Tuning a nanobody against a SnoaL-like protein

The target is a SnoaL-like domain-containing protein from Actinomycetes: MTDNTAHPRPDLPFDQRLQYLADRVEIQDLMVRYALGQDLHQAGDNGVLEQWDTVFAPEATVDYSAAGGPPLKDIHYRVLVDVMRGSDGSMSGLLKWQHFQGVSAVDVDGDTAVARTQHLHTHKGGLDGQGWNLIETGFFVDRLVRRPEGWRIVHRTLEIIWMDSFPTV

The starting binder is a nanobody: EVQLVESGGGLVQPGGSLRLSCAASGFHFSIHHMSWVRQAPGKGLEWVATISPDGDSTDYVDSVKGRFTISRDNAKKSLYLQMNSLRAEDTAVYYCAKTFIRSRQLTSRGQGTLVTVSS

The predicted pose of the binder on its target:
Amino acid sequence: MTDNTAHPRPDLPFDQRLQYLADRVEIQDLMVRYALGQDLHQAGDNGVLEQWDTVFAPEATVDYSAAGGPPLKDIHYRVLVDVMRGSDGSMSGLLKWQHFQGVSAVDVDGDTAVARTQHLHTHKGGLDGQGWNLIETGFFVDRLVRRPEGWRIVHRTLEIIWMDSFPTV
Amino acid sequence: EVQLVESGGGLVQPGGSLRLSCAASGFHFSIHHMSWVRQAPGKGLEWVATISPDGDSTDYVDSVKGRFTISRDNAKKSLYLQMNSLRAEDTAVYYCAKTFIRSRQLTSRGQGTLVTVSS
Repeated sequence: MTDNTAHPRPDLPFDQRLQYLADRVEIQDLMVRYALGQDLHQAGDNGVLEQWDTVFAPEATVDYSAAGGPPLKDIHYRVLVDVMRGSDGSMSGLLKWQHFQGVSAVDVDGDTAVARTQHLHTHKGGLDGQGWNLIETGFFVDRLVRRPEGWRIVHRTLEIIWMDSFPTV
Repeated sequence: EVQLVESGGGLVQPGGSLRLSCAASGFHFSIHHMSWVRQAPGKGLEWVATISPDGDSTDYVDSVKGRFTISRDNAKKSLYLQMNSLRAEDTAVYYCAKTFIRSRQLTSRGQGTLVTVSS
């Protein structure tokens, strides 16, 4: 099992250390673009793929079964968008959301990388005049590859540490 | 548009049984967590039970454990609640609900079906 919670310490020549740092920065930008894909597209705006098509490799799969159960295990990322969004998606009925992500712990090895990123996802919903909030915390665990167009995620796992809800104040 | 239609409510004696049904349409039923919630006269909504999309994980409020069973049939887009050993305090309007992921938070519910448990 790879434990990517430790920051690797490259002992490479200077030029290779610069490339390693640049790779880490590019990978962090992917994590931000993922979050923007959700958060720039609120209720009624299903344009998530505008960002996510530049985050995920074309063949990429995700495991979101921690949130949505076995139907969301190892599915294509575009299938995940289909099941989340629109009037019949799992996010239907939500009012607002925000997907905070922390700085990723990244381990780059040549043209491949592994990343672990803390997430704090917040959701505001309501029904029949009763508002609610839901907080979901955990990690994204990613495998990434370097492509001609840049780094891309090839597999993302959503892990949940805890999830709880409380009424709107 | 999400549509949830409950049926199977009625008048029953204490100790009796009822089976509630819910017909779902307008959404991808098989990928959603579903719940039963209830509202006793003059009270707020109480969460009763939740079932995972594949039916393998269920959870219940303590007051109904061992007496109520939630189930689903994804091919028929239907949710069920088998209620056994009914008590007067189970009297309520019962609602079928679509819930957000594994939470108890509702995004949609039906019009409800009345269950009255009375001698």

The nanobody's CDR3 loop lies against target strands carrying H123, L127, W132, L134 and M163. CDR1 and CDR2 meet the target's stretch from G68 to P71, and CDR1 also reaches target V83, D88 and S90. Numbering is sequential along each chain, with no antibody scheme.

All structures and effects here come from computer prediction, not measurement. Each mutant is built on and compared with the parent, the best binder so far.

Problem: What does L106->I in CDR3 do?

Solution: Computed binding goes up, and this mutant becomes the parent. Both side chains rest on target L127. The position loses its backbone hydrogen bond to target W132 and binder D54 eases off target P70, but binder R102 gains a backbone bond with target A67. The benefit may come from the loop settling differently.

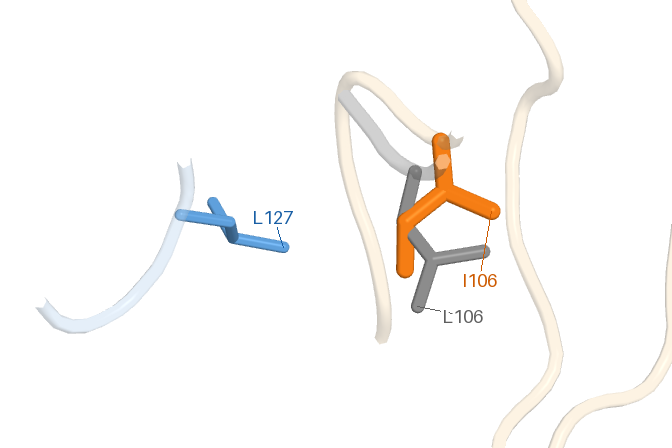
L106->I beside target L127, with the old side chain gray, the new one orange and the target blue. Only one of the repeated predictions is pictured each time, with dashes for its possible hydrogen bonds; the text counts only contacts that most of the models share.

Problem: What about an aromatic ring there, I106->F?

Solution: The edit is predicted to be harmless but no help, so I106 stays. Phenylalanine also leans on target L127, and its extra bulk finds no new partner.

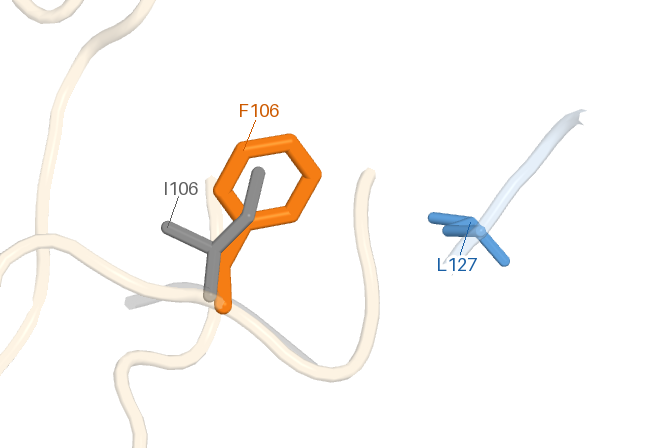
I106->F beside target L127.

Problem: How does D54->M in CDR2 fare?

Solution: Computed binding goes down sharply. The parent's aspartate only grazes target P70, and with the longer, uncharged methionine the binder cannot be placed reliably. So faint a contact does not explain the loss.

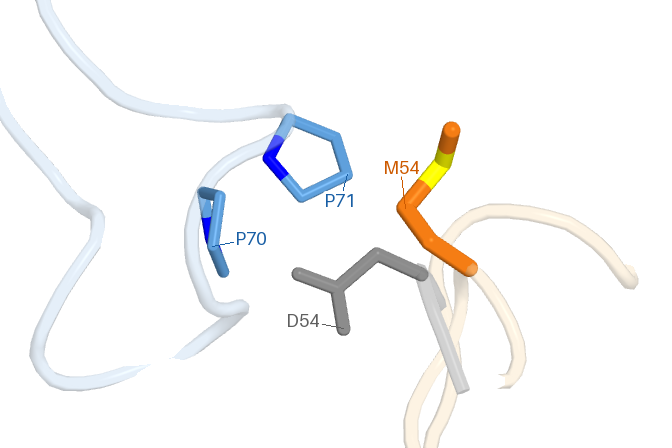
D54->M near target P70 and P71.

Problem: What happens with H33->N/R102->F, in CDR1 and CDR3?

Solution: The pair is predicted to be very harmful. In the parent, H33 sits against target G68, while R102 hydrogen-bonds to the backbone of target A66 and A67 and touches target M163. The mutant has no dependable docked structure, and neither edit can be blamed alone.

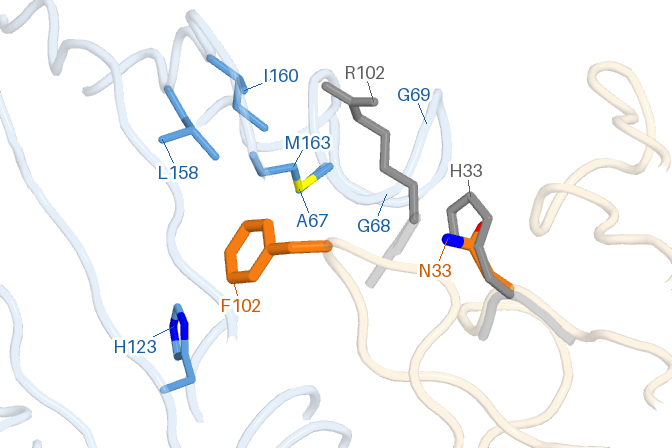
H33->N/R102->F with target residues including A67, G68 and M163.

Problem: And H33->Y by itself?

Solution: Computed binding goes up, and Y33 is carried forward. Tyrosine keeps the contact with target G68 and extends to its neighbor G69. Glycines leave the backbone exposed, which plausibly suits a long, flat side chain. Binder D54 also returns to target P70, and binder I101 picks up target L134.

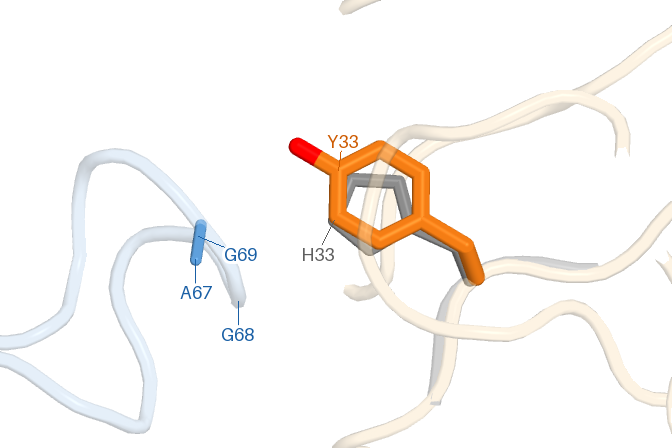
H33->Y beside target A67, G68 and G69.

Problem: What comes of histidines in CDR1 and CDR3, F27->H/T107->H?

Solution: Computed binding falls steeply. The parent sets F27 against target D88 and T107 against target G93, both in a loop. No trustworthy pose emerges for the mutant, so it is unclear which change matters.

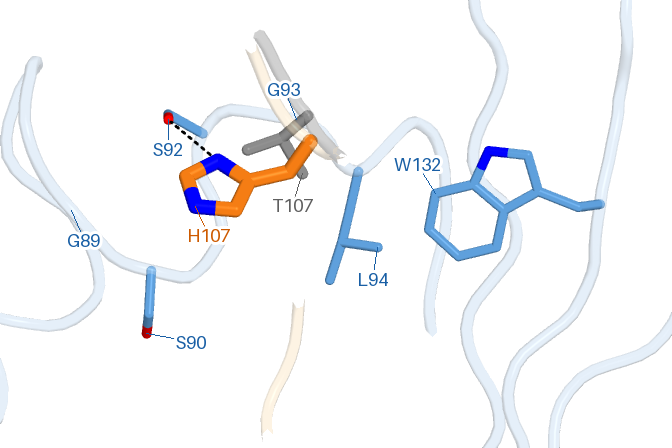
The T107->H edit near target S92, G93 and L94.

Problem: How about two phenylalanines, Y33->F/I101->F?

Solution: Together they are predicted to be harmful. Without its hydroxyl, binder residue 33 keeps target G68 but loses G69. In CDR3, F101 holds target A67 but trades target L134 and M163 for G68, L72 and S90, while binder F100 leaves target W132. A weaker hold on the strands may contribute, though the edits are not separated.

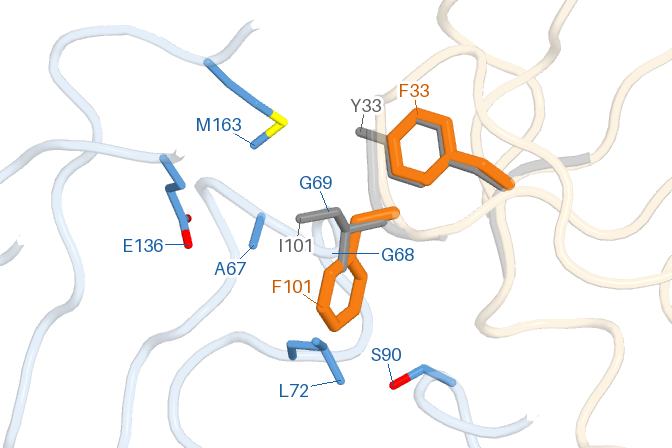
Y33->F/I101->F with target residues including A67, G68, L72 and S90.

Problem: What does the aliphatic option, Y33->L, do?

Solution: Computed binding goes down. Like histidine and phenylalanine, leucine touches target G68 without reaching G69. This suggests that tyrosine's length or hydroxyl matters more than hydrophobicity alone.

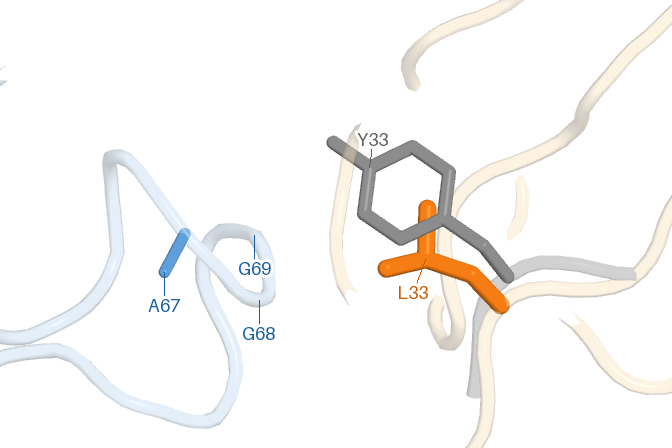
Y33->L beside target A67, G68 and G69.

Problem: What follows from H32->N/Q105->H, in CDR1 and CDR3?

Solution: The combination is predicted to be strongly harmful. N32 only brushes target S90, where histidine sat snugly, and binder F100 loses that residue too. H105 keeps glutamine's contacts with target W132 and S165, including the hydrogen bond to the serine. Binder H28 even gains target V83, and binder K98 bonds to the target's S90 backbone, so the contacts do not account for so large a drop.

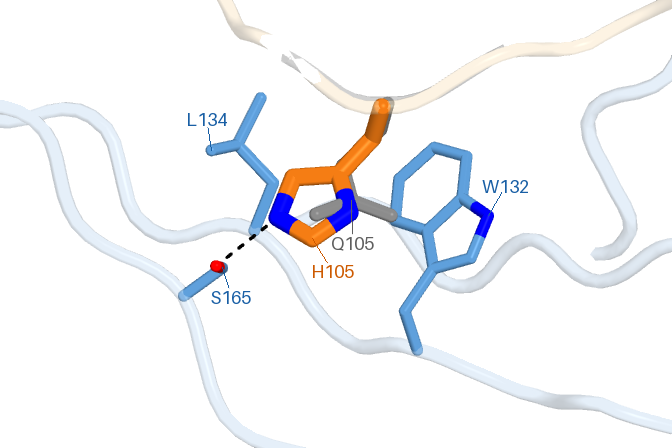
The Q105->H edit beside target W132, L134 and S165.

Problem: What if CDR3 sheds a hydroxyl, with S103->A?

Solution: Computed binding goes down. Serine lies against target L134, whereas alanine has no lasting partner. Binder Q105 takes up target L134 and binder H28 meets target V83, but the binder's Y33, D54 and R102 lose links to target G68, P70 and A67, respectively. The serine may help set the whole pose.

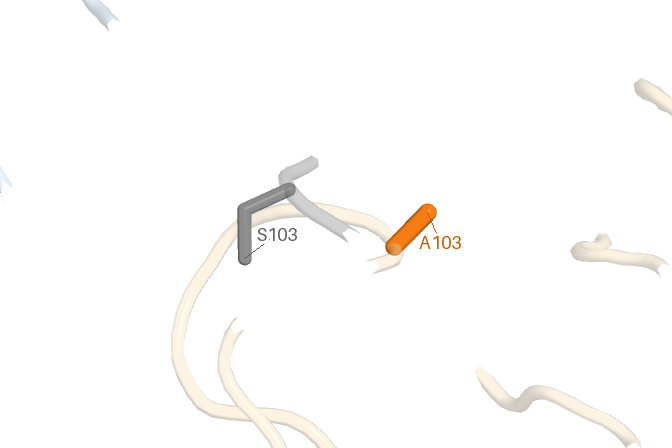
S103->A, with the old binder laid onto the new pose and no target residue close enough to draw.

Problem: How does P53->W/Q105->L, in CDR2 and CDR3, turn out?

Solution: Computed binding goes far down. Tryptophan meets target G69 and P70 instead of proline's partner, target P71. Leucine touches more of the target, including L94, H123 and L134, but cannot keep the hydrogen bond to target S165. The salt bridge from binder framework residue R109 to target D128 also breaks. The added nonpolar contact apparently fails to repay these losses.

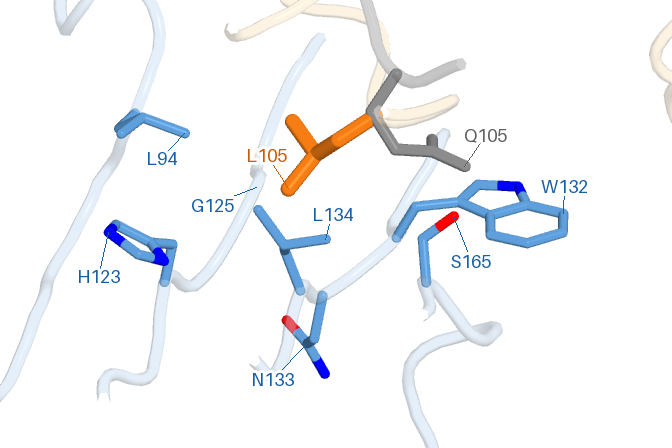
The Q105->L edit among target L94, H123, W132, L134 and S165.

Problem: What does P53->R do alone?

Solution: It is predicted to be very harmful. Arginine keeps target P71, adds target G68 and L72, and hydrogen-bonds to that glycine's backbone. Over in CDR3, however, I101 loses target L134 and R102 loses its backbone bond with target A67. A long side chain here may nudge the binder out of position.

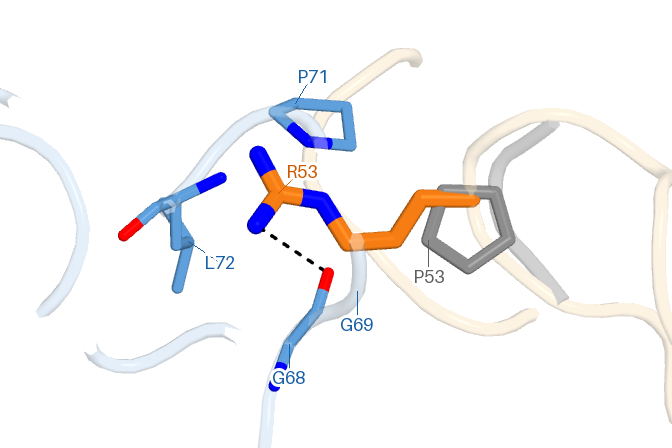
P53->R beside target G68, G69, P71 and L72.

Problem: What about F100->Y/I101->L in CDR3?

Solution: Computed binding goes down. Tyrosine retains phenylalanine's target neighbors, S90, M91, L94, H123, W132 and L134, and adds a hydrogen bond to that histidine. Leucine keeps target A67 but lets go of target L134 and M163, and binder R102 loses its backbone bond with target A67. The contacts point toward leucine as the cause, though it is not tested alone.

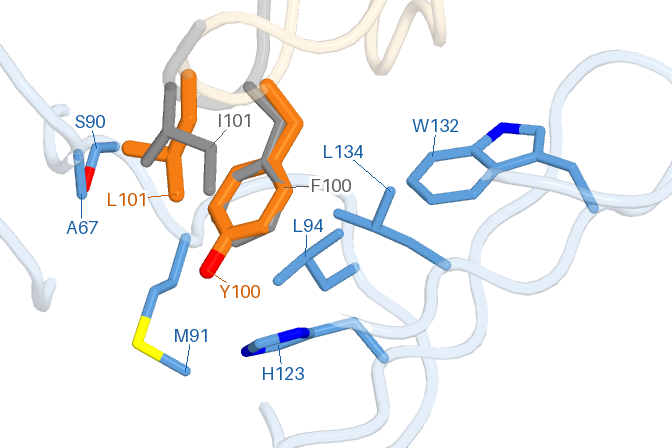
F100->Y/I101->L with target residues including A67, H123, W132 and L134.

Problem: How does the uncharged, flexible P53->M fare?

Solution: Computed binding drops a long way. Methionine touches target G68 and L72 as well as P71, while binder I101 and S103 both leave target L134 and binder D54 leaves target P70. Every replacement tried for this proline is larger and accompanies lost CDR3 contacts, so its compactness or rigidity probably matters.

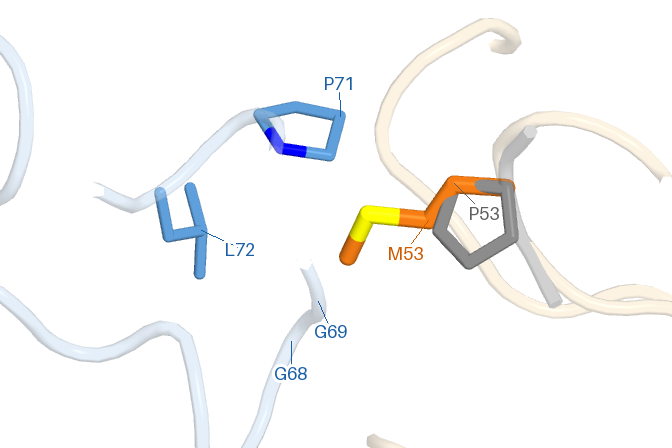
P53->M beside target G68, G69, P71 and L72.

Problem: What is the effect of F100->L/T107->N in CDR3?

Solution: The pair is predicted to be severely harmful. The parent's F100 nestles among target M91, L94, H123, W132 and L134, and its T107 rests on target G93. The mutant's placement is too uncertain to read. Leucine may underfill that largely hydrophobic pocket, but both mutants that alter T107 fare badly, so either edit could be responsible.

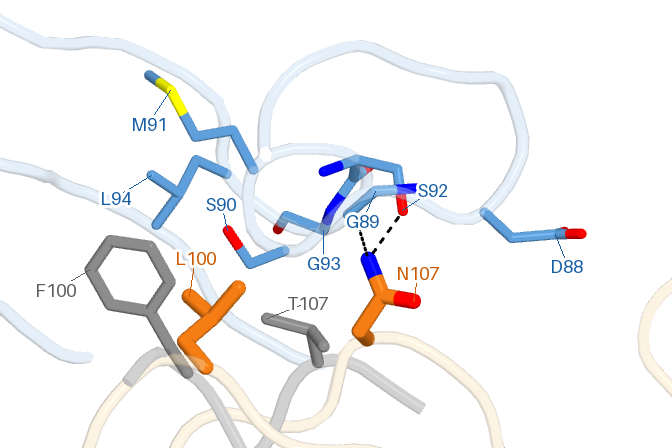
F100->L/T107->N near target S90, M91, G93 and L94.

Problem: What does I31->V/H32->N in CDR1 do?

Solution: The pair is predicted to be helpful, and both edits are kept. The smaller valine preserves isoleucine's contacts with target P71 and V83, and N32 hydrogen-bonds to target S90, which histidine merely touched. Binder H28 and K98 gain bonds to the target backbone at D82 and S90, and binder T107 reaches target L94, although binder F100 leaves target S90. Smaller side chains may let CDR1 settle closer. H32->N also appears in the harmful pair with Q105->H, which casts suspicion on H105, but none of these edits is isolated.

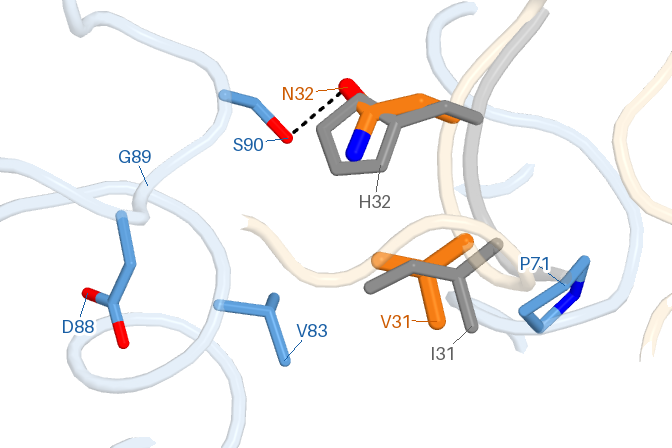
I31->V/H32->N with target P71, V83, D88, G89 and S90.

That mutant is the best overall. It carries I31->V/H32->N/H33->Y/L106->I, and its computed binding is far above the starting binder's, with a confidently predicted interface.

Its sequence is: EVQLVESGGGLVQPGGSLRLSCAASGFHFSVNYMSWVRQAPGKGLEWVATISPDGDSTDYVDSVKGRFTISRDNAKKSLYLQMNSLRAEDTAVYYCAKTFIRSRQITSRGQGTLVTVSS

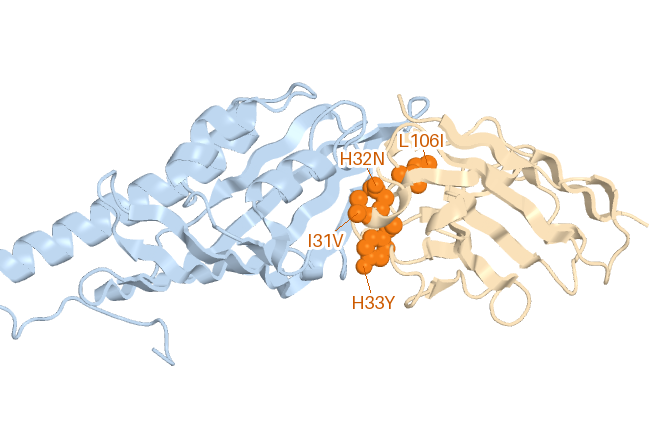
The final complex, with the target pale blue, the binder pale orange and side chains that differ from the start as orange spheres.

For this target, the predictions favor a hydrophobic CDR3 core: F100 in the pocket around target L94, H123 and W132, I101 spanning target A67, L134 and M163, and isoleucine or phenylalanine at 106 on target L127. Polar binder residues surround it, with R102 bonding to the target backbone, S103 against target L134, Q105 bonding to target S165 and R109 paired with target D128. In CDR1, they favor tyrosine at 33 by the target's glycines, and the compact V31 and N32 together.

They disfavor bulky replacements for binder P53, methionine at 54, leucine at 33 and alanine at 103, along with the paired edits that disturb binder F27, F100, I101, R102, Q105 or T107. Extra contacts at an edited residue tend not to raise predicted binding when CDR3 loses its hold elsewhere.